# Side-chain changes in an antibody Fv against a bacterial copper ion binding protein

A surface that mixes cysteine, histidine, exposed glycine backbone and charges of both signs poses an awkward chemical problem: a binder must pack against it closely while compensating the polar groups it takes out of water. Here an antibody Fv was modelled against such a site on a bacterial copper ion binding protein. All structures and binding effects were computed rather than measured.

Target sequence: METFKVKGMSCGHCVKAVEKALGEIPGVTGVRVDLASGQVSVEASGPVDRTVIKEKIEKAGYELG

Starting Fv: VH: EVQLVQSGAEVKKPGESLKISCKGSGYTFTDFVVGWVRQMPGKGLEWMGDIDAERLRSYYSEKFKVQVTISADKSISTAYLQWSSLKASDTAMYYCARSSDESPTILPYWGQGTLVTVSS VL: DIVMTQTPLSLSVTPGQPASISCRSSQSLLGGNNNIGFHWYLQKPGQSPQLLIYEVSNRYEGVPDRFSGSGSGTDFTLKISRVEAEDVGVYYCMQMSGPSVTFGQGTKVEIK

Backbone model:
Amino acid sequence: METFKVKGMSCGHCVKAVEKALGEIPGVTGVRVDLASGQVSVEASGPVDRTVIKEKIEKAGYELG
Amino acid sequence: EVQLVQSGAEVKKPGESLKISCKGSGYTFTDFVVGWVRQMPGKGLEWMGDIDAERLRSYYSEKFKVQVTISADKSISTAYLQWSSLKASDTAMYYCARSSDESPTILPYWGQGTLVTVSS
Amino acid sequence: DIVMTQTPLSLSVTPGQPASISCRSSQSLLGGNNNIGFHWYLQKPGQSPQLLIYEVSNRYEGVPDRFSGSGSGTDFTLKISRVEAEDVGVYYCMQMSGPSVTFGQGTKVEIK
Repeated sequence: METFKVKGMSCGHCVKAVEKALGEIPGVTGVRVDLASGQVSVEASGPVDRTVIKEKIEKAGYELG
Repeated sequence: EVQLVQSGAEVKKPGESLKISCKGSGYTFTDFVVGWVRQMPGKGLEWMGDIDAERLRSYYSEKFKVQVTISADKSISTAYLQWSSLKASDTAMYYCARSSDESPTILPYWGQGTLVTVSS
Repeated sequence: DIVMTQTPLSLSVTPGQPASISCRSSQSLLGGNNNIGFHWYLQKPGQSPQLLIYEVSNRYEGVPDRFSGSGSGTDFTLKISRVEAEDVGVYYCMQMSGPSVTFGQGTKVEIK
């Protein structure tokens, strides 16, 4: 499990958008978002590429912190 | 078919409490987010906040954060918007709207609206 | 908050003529050229809002192909190639792509 900080999330729709975007990454088995802290936890079958995480988050309209 | 049915119109006085409802049917309630939108008379649409029905976690726009409470009851597939003390400036139409699978940020399903009138 | 500014605020259109509505955001919407969290809604008189165009340019199901959306960054446009009587109402742009969720002020479209 790896944890990232994501800025710009302010609503439940925002949380769902981030969950969907990260869930599209091959090998990702789980995504959890804590909106209050801005922390996003990713479970995956192998190492998570931070460049891919950044691309997905920014495409969804948010910023990797 | 997906439907959101809201509670009926309300006429209230300043200082009174109020809880209005949005009942979802035709879908699994916990799979989606329900949002609330205010429309003051003759004005545009304003986002108030939403609730993740699975986690029962509510999120608020900064403007409404301390003014309303958003909640839900999974057992009856219903979301709520409530005020502890209404003001005349709360007079408005209130819509609930549901997210969709096509995109998490769209609102293709809307309730019919609940008109709340607050006057002395 | 990201302010969404629509122009014009009111349009009076001869039936069968084109119409164009502009929406400008106060800052670039995240998501680059796709602008995933940018959408258009129509509120017909006496009705709830309905989704027209999602993610800048995609027509929602049942929306006629005379409606199209385009734009990127801060500038977005909704076009109606041939306005019909059923298109009357208030059009809203919306962003749900940053730390806040905001609508434009609305553009009222009427037939003259």

Binder residues are marked HC (heavy chain) or LC (light chain), and unmarked residues belong to the target. Numbering is sequential along each chain and follows no antibody scheme. Each variant was built on, and compared with, the best design up to that point, called the working design. Changes were carried forward only where stated.

## HC Pro104Ala

Our model estimated that HC Pro104Ala did not appreciably change binding. The CDR-H3 proline had grazed His13 and Ala17, whereas alanine packed against His13, a closer contact that brought no evident benefit.

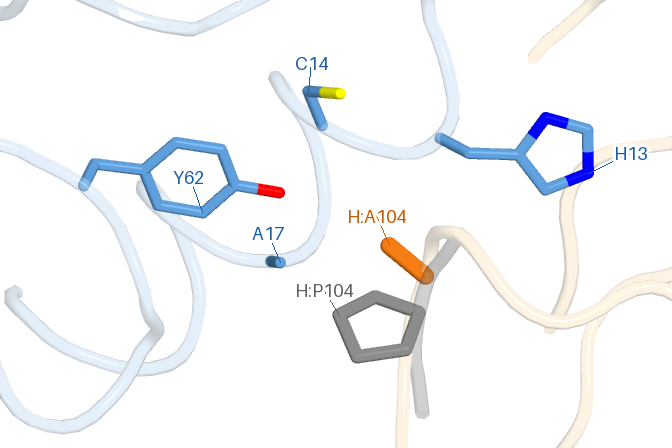
HC Pro104Ala beside His13, Cys14, Ala17 and Tyr62, with the old binder overlaid on the new pose (old side chain gray, new orange, target residues blue). Dashes in these pictures mark polar contacts in a single prediction; the discussion ignores those that don't recur across predictions.

## HC Glu102Trp

Judged against the working design, the HC Glu102Trp variant's predicted hold was neither firmer nor looser. Neither residue made lasting contact from this CDR-H3 position, so the large aromatic ring went unused.

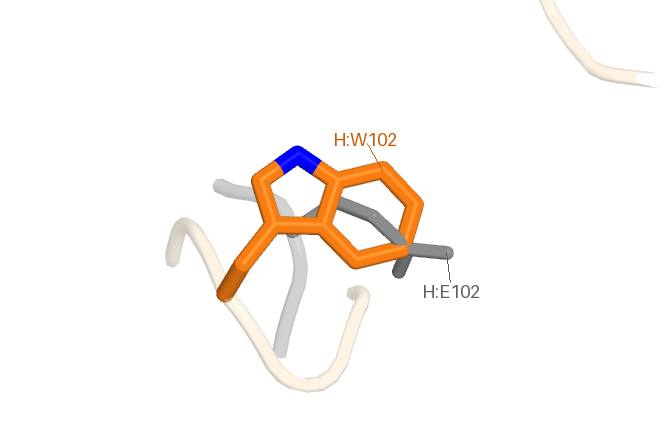
Overlay of HC Glu102Trp, with no target residue near enough to draw.

## LC Met96Leu

In the LC Met96Leu variant, the modelled hold was essentially unchanged. The CDR-L3 methionine had rested against Cys11 and His13. Leucine kept only the His13 packing but formed a backbone hydrogen bond to Tyr62, while HC Tyr59 lost contact with Val15.

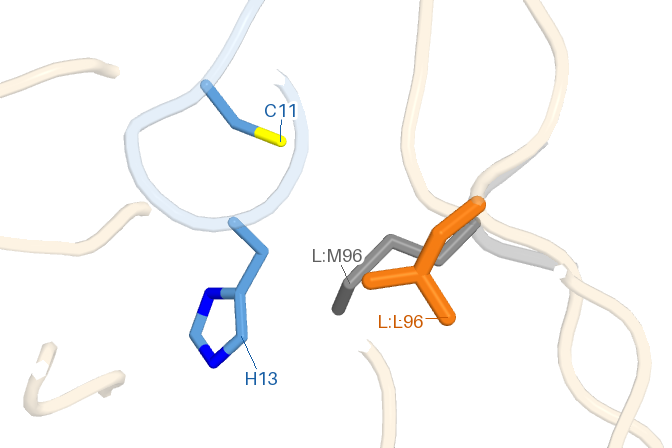
LC Met96Leu beside Cys11 and His13.

## LC Val101Pro

The computed result for LC Val101Pro was no clear change in binding. Valine in CDR-L3 had only brushed Cys11, and proline settled against the neighbouring Ser10 instead.

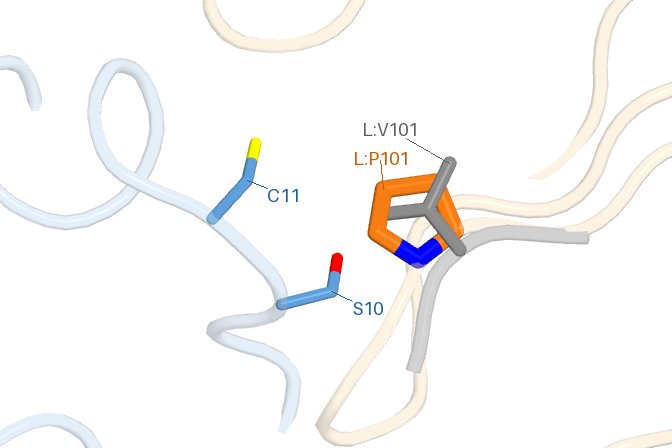
Overlay of LC Val101Pro near Ser10 and Cys11.

## LC Met96Gln

Predicted binding under LC Met96Gln was impaired. Methionine had packed against Cys11 and His13, but the variant could not be placed reliably, leaving its contacts unknown. Since leucine was tolerated, this position probably suited a nonpolar side chain better than an amide, which is costly to bury without hydrogen-bond partners.

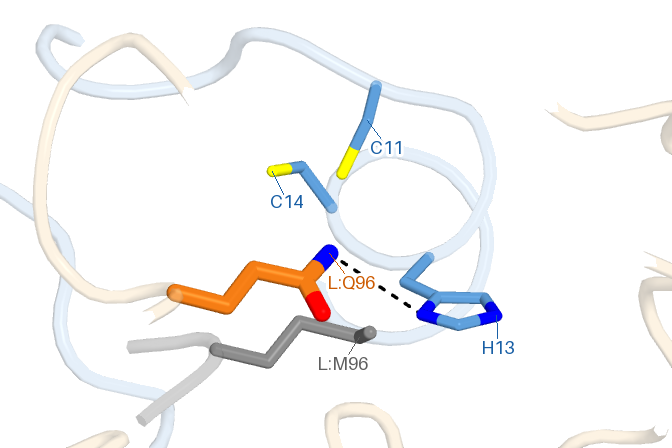
LC Met96Gln with Cys11, His13 and Cys14.

## LC Ser97Ala

Our model estimated that LC Ser97Ala left binding about the same. The CDR-L3 serine had no persistent target contact and alanine only skimmed Gly8, suggesting that the hydroxyl contributed little.

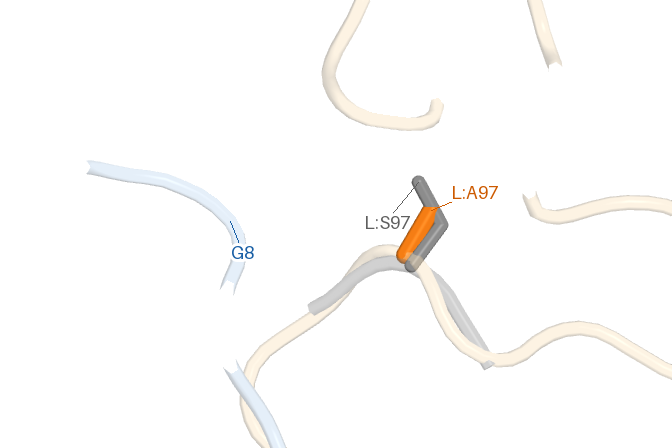
Overlay of LC Ser97Ala near Gly8.

## LC Gly31Leu + LC Gly37Lys

Relative to the working design, LC Gly31Leu + LC Gly37Lys gave a firmer predicted hold. In CDR-L1, LC Gly31 had scarcely reached Gly61, and LC Gly37 had no stable contact. The new leucine packed against Lys7 and Gly8, while the lysine lay against Gly61 and Tyr62 and hydrogen-bonded to the Gly61 backbone. HC Pro104 also gained packing with His13, and the LC Gly32 backbone bonded to Glu63.

The added side chains plausibly filled space that glycine had left empty, although neither change could be credited alone. Both entered the working design.

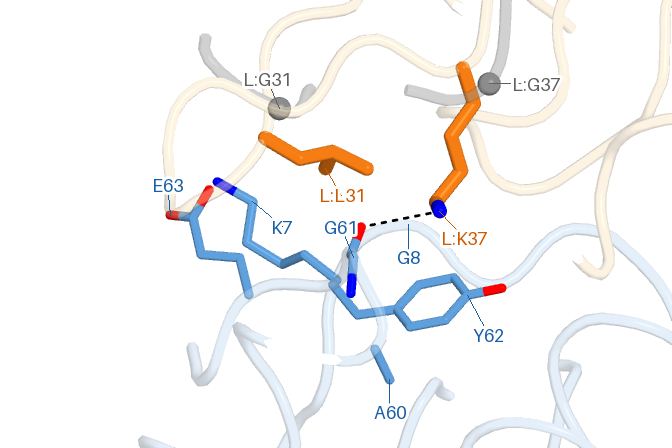
Overlay of LC Gly31Leu + LC Gly37Lys among Lys7, Gly8, Ala60, Gly61, Tyr62 and Glu63.

## LC Asn34Gly

In the LC Asn34Gly variant, the computed hold stayed much the same. At this stage, neither asparagine nor glycine engaged the target consistently from this CDR-L1 position.

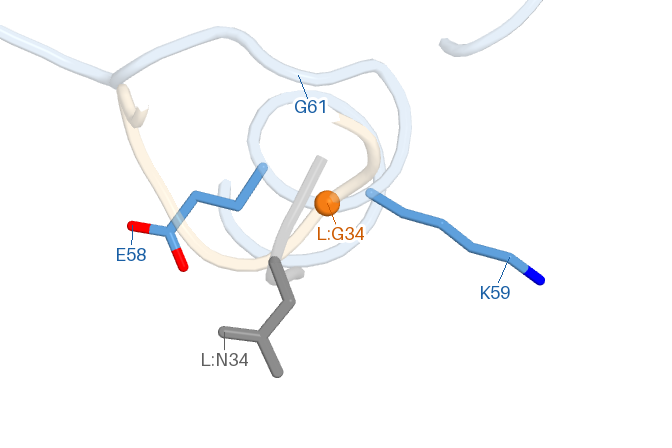
Overlay of LC Asn34Gly near Glu58, Lys59 and Gly61.

## HC Arg55Gly

The binding prediction for HC Arg55Gly was no real change. The CDR-H2 arginine's salt bridge to Glu19 disappeared, and glycine supplied no replacement. The ion pair may have been worth little, as is common where water competes for both charges.

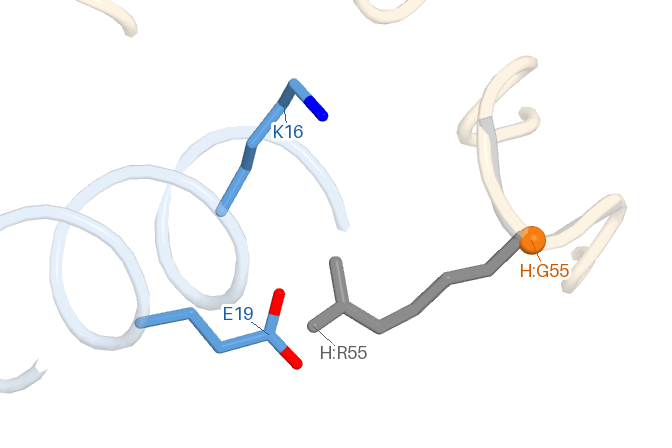
HC Arg55Gly beside Lys16 and Glu19.

## HC Tyr59Ile

Modelled binding under HC Tyr59Ile was preserved. The CDR-H2 tyrosine had covered Gly12, Val15 and Leu35, whereas isoleucine reached only Leu35, and HC Ser99 lost its His13 contact. New packing of HC Arg55 against Glu19 and HC Arg57 against Val15 may have compensated.

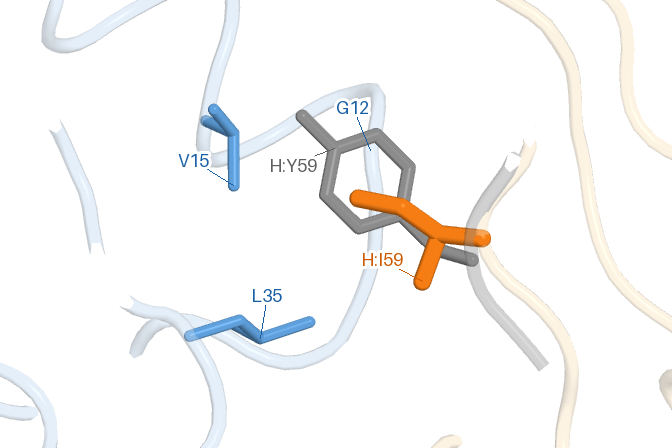
HC Tyr59Ile with Gly12, Val15 and Leu35.

## HC Thr105Val

Our model estimated that HC Thr105Val made little difference to binding. Threonine in CDR-H3 had lightly touched Cys14 and Tyr62, and valine, with a methyl replacing the hydroxyl, packed against Cys14. Meanwhile, HC Asp52 lost packing with Lys16, HC Ser99 with His13, and the LC Gly32 backbone released Glu63.

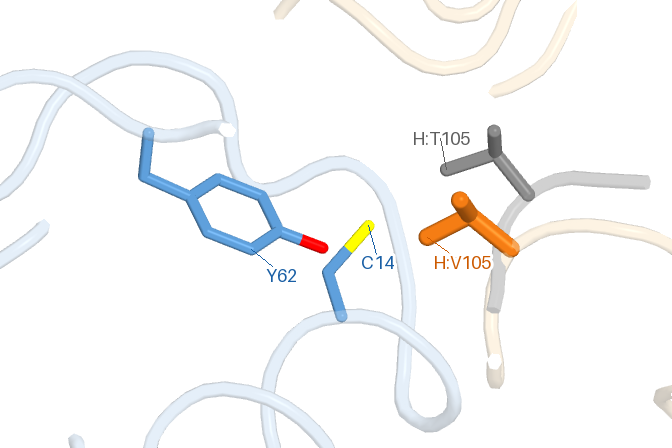
HC Thr105Val beside Cys14 and Tyr62.

## HC Ser99Gly

Compared with the working design, the HC Ser99Gly variant's predicted hold was firmer. Serine had packed against His13, which glycine hardly touched. Further along CDR-H3, however, HC Pro104 gained a backbone hydrogen bond to His13 and packing with Lys16, and HC Thr105 closed against His13.

Removing the side chain perhaps let the loop settle around the histidine. That apparently outweighed lost packing between HC Asp52 and Lys16 and between LC Asn35 and Gly61, as well as loss of the LC Gly32 bond to Glu63. The change was carried forward.

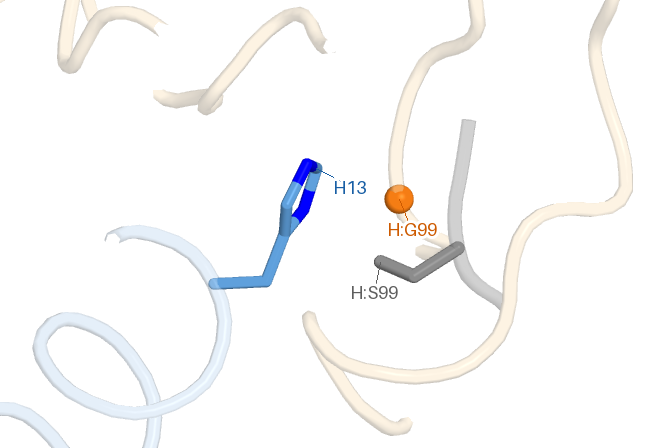
HC Ser99Gly next to His13.

## HC Val34Ile

In the HC Val34Ile variant, the expected hold was about the same. Both side chains made only glancing contact with His13 from CDR-H1, so the extra carbon added no packing against the target.

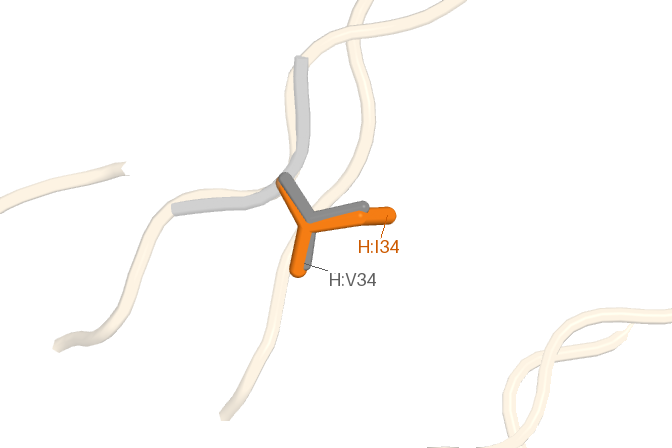
HC Val34Ile, with no target residue within drawing distance.

## HC Thr105Phe

The computed verdict on HC Thr105Phe was no clear change in binding. Threonine by then packed against His13 and Cys14, whereas phenylalanine met Cys11 and His13. Contacts formed between HC Asp50 and Cys11, LC Leu31 and Lys7, and the LC Gly32 backbone and Glu63. In an apparently even trade, HC Val33 withdrew from Gly12 and Lys16, and HC Trp47 from His13.

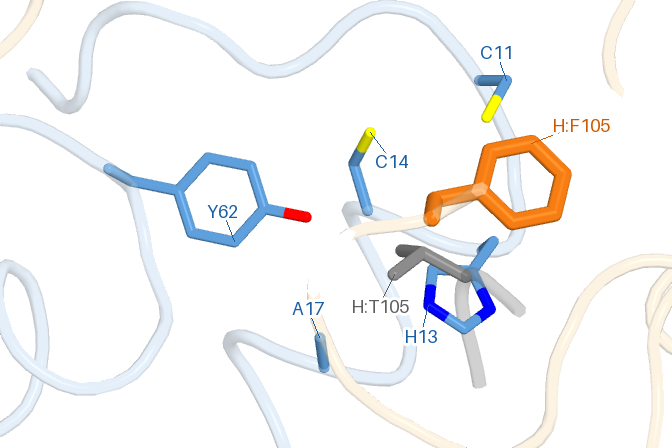
HC Thr105Phe among Cys11, His13, Cys14, Ala17 and Tyr62.

## LC Val101Pro, revisited

Predicted binding under LC Val101Pro was preserved in this later working design too. Both residues packed against Ser10 and Cys11. Elsewhere, HC Thr30 and HC Asp52 gained contacts with Lys16, and LC Gly32 with Glu63, while HC Pro104 left Lys16 and HC Thr105 left His13 and Cys14.

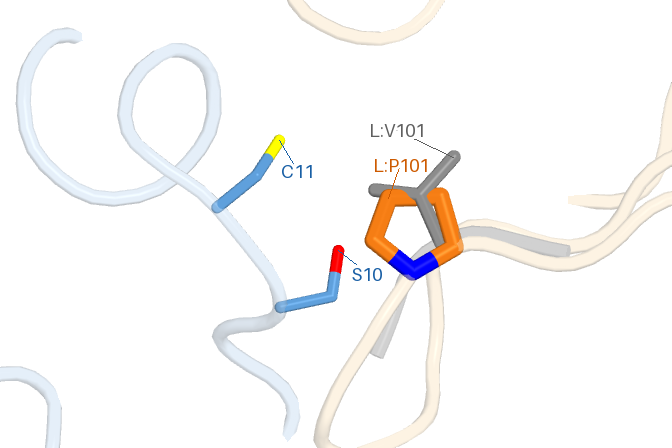
LC Val101Pro beside Ser10 and Cys11.

## HC Val33Ile + HC Arg57Tyr

Our model estimated that HC Val33Ile + HC Arg57Tyr diminished binding. In CDR-H1, isoleucine retained valine's packing with Gly12, His13 and Lys16 and added a backbone hydrogen bond to His13. In CDR-H2, arginine had brushed the target's Val15, Glu19 and Val33, but tyrosine found no lasting partner.

HC Asp50 gained contacts with Cys11, Gly12 and His13, yet HC Asp52 and HC Glu54 lost their salt bridges to Lys16, and HC Pro104 its hydrogen bond to His13. These losses may explain the decline, which could not be assigned to either change alone.

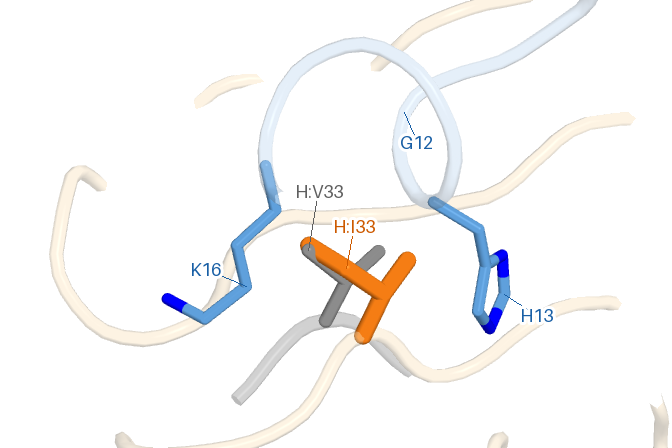
HC Val33Ile with Gly12, His13 and Lys16.

## LC Lys37Leu

Judged against the working design, the LC Lys37Leu variant's predicted hold was far firmer. Lysine had packed against Tyr62 and, by this stage, hydrogen-bonded to the Ala60 backbone. Leucine packed against both Gly61 and Tyr62, probably covering this patch without the cost of partly burying a charge.

The heavy chain's contacts shifted too. HC Val33 gained a backbone hydrogen bond to His13, and HC Asp50 packed against Cys11 and Gly12. The HC Asp52 salt bridge to Lys16, the HC Pro104 bond to His13 and HC Thr105 packing with Cys14 were lost. Leucine joined the working design.

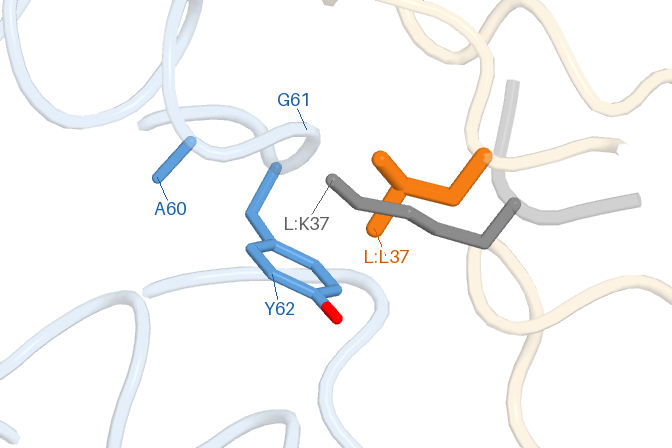
LC Lys37Leu beside Ala60, Gly61 and Tyr62.

## LC Asn33Lys + LC Ser97Ala

In the LC Asn33Lys + LC Ser97Ala variant, the modelled hold was much weaker. The CDR-L1 asparagine had packed against Glu58 and bonded through its backbone to Glu63, whereas lysine merely grazed Glu58 despite their opposite charges. Serine had skimmed Gly8, Gly61 and Tyr62, and alanine only Gly8.

LC Asn34 lost its hydrogen bond to Gly61, LC Leu31 exchanged Glu63 for Tyr62, and HC Thr105 left His13, although HC Trp47 gained Cys11. Disruption of CDR-L1 by the lysine was a plausible cause, but LC Ser97Ala had appeared neutral only in the starting design, so its share remained uncertain.

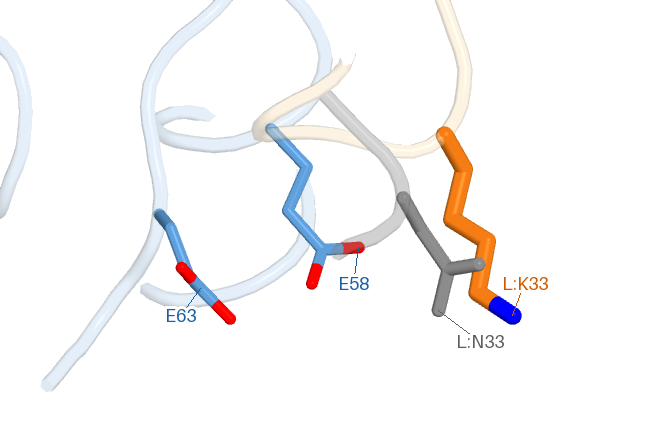
LC Asn33Lys near Glu58 and Glu63.

## The final design and what the target wants

The best design combined HC Ser99Gly + LC Gly31Leu + LC Gly37Leu, the last reached by way of lysine. It had a confidently modelled interface and was predicted to bind far better than the starting Fv.

Final Fv: VH: EVQLVQSGAEVKKPGESLKISCKGSGYTFTDFVVGWVRQMPGKGLEWMGDIDAERLRSYYSEKFKVQVTISADKSISTAYLQWSSLKASDTAMYYCARGSDESPTILPYWGQGTLVTVSS VL: DIVMTQTPLSLSVTPGQPASISCRSSQSLLLGNNNILFHWYLQKPGQSPQLLIYEVSNRYEGVPDRFSGSGSGTDFTLKISRVEAEDVGVYYCMQMSGPSVTFGQGTKVEIK

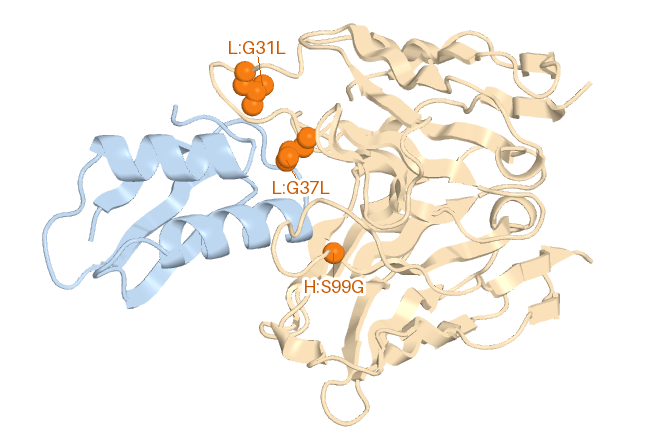
The whole final complex, with the target pale blue, the binder pale orange and side chains that differ from the start as orange spheres.

Two target patches carried the modelled interface. Around Cys11, Gly12 and His13, HC Asp50 supplied hydrogen bonds within a largely nonpolar enclosure that included HC Val33, HC Trp47, HC Tyr59, HC Leu107 and LC Met96. From Glu58 to Glu63, CDR-L1 provided packing through LC Leu31 and LC Leu37, and hydrogen bonds through LC Asn33, LC Asn34 and LC Asn35.

The predictions favored an uncharged aliphatic side chain at LC 37 against Gly61 and Tyr62, glycine at HC 99 beside His13, and methionine or leucine at LC 96. Leucine at LC 31 was supported only as part of a pair. Extra bulk at HC 34, HC 102 or HC 105 offered no predicted advantage. The predictions disfavored glutamine at LC 96, along with paired changes that broke the CDR-L1 hydrogen bonds or drew both CDR-H2 salt bridges away from Lys16.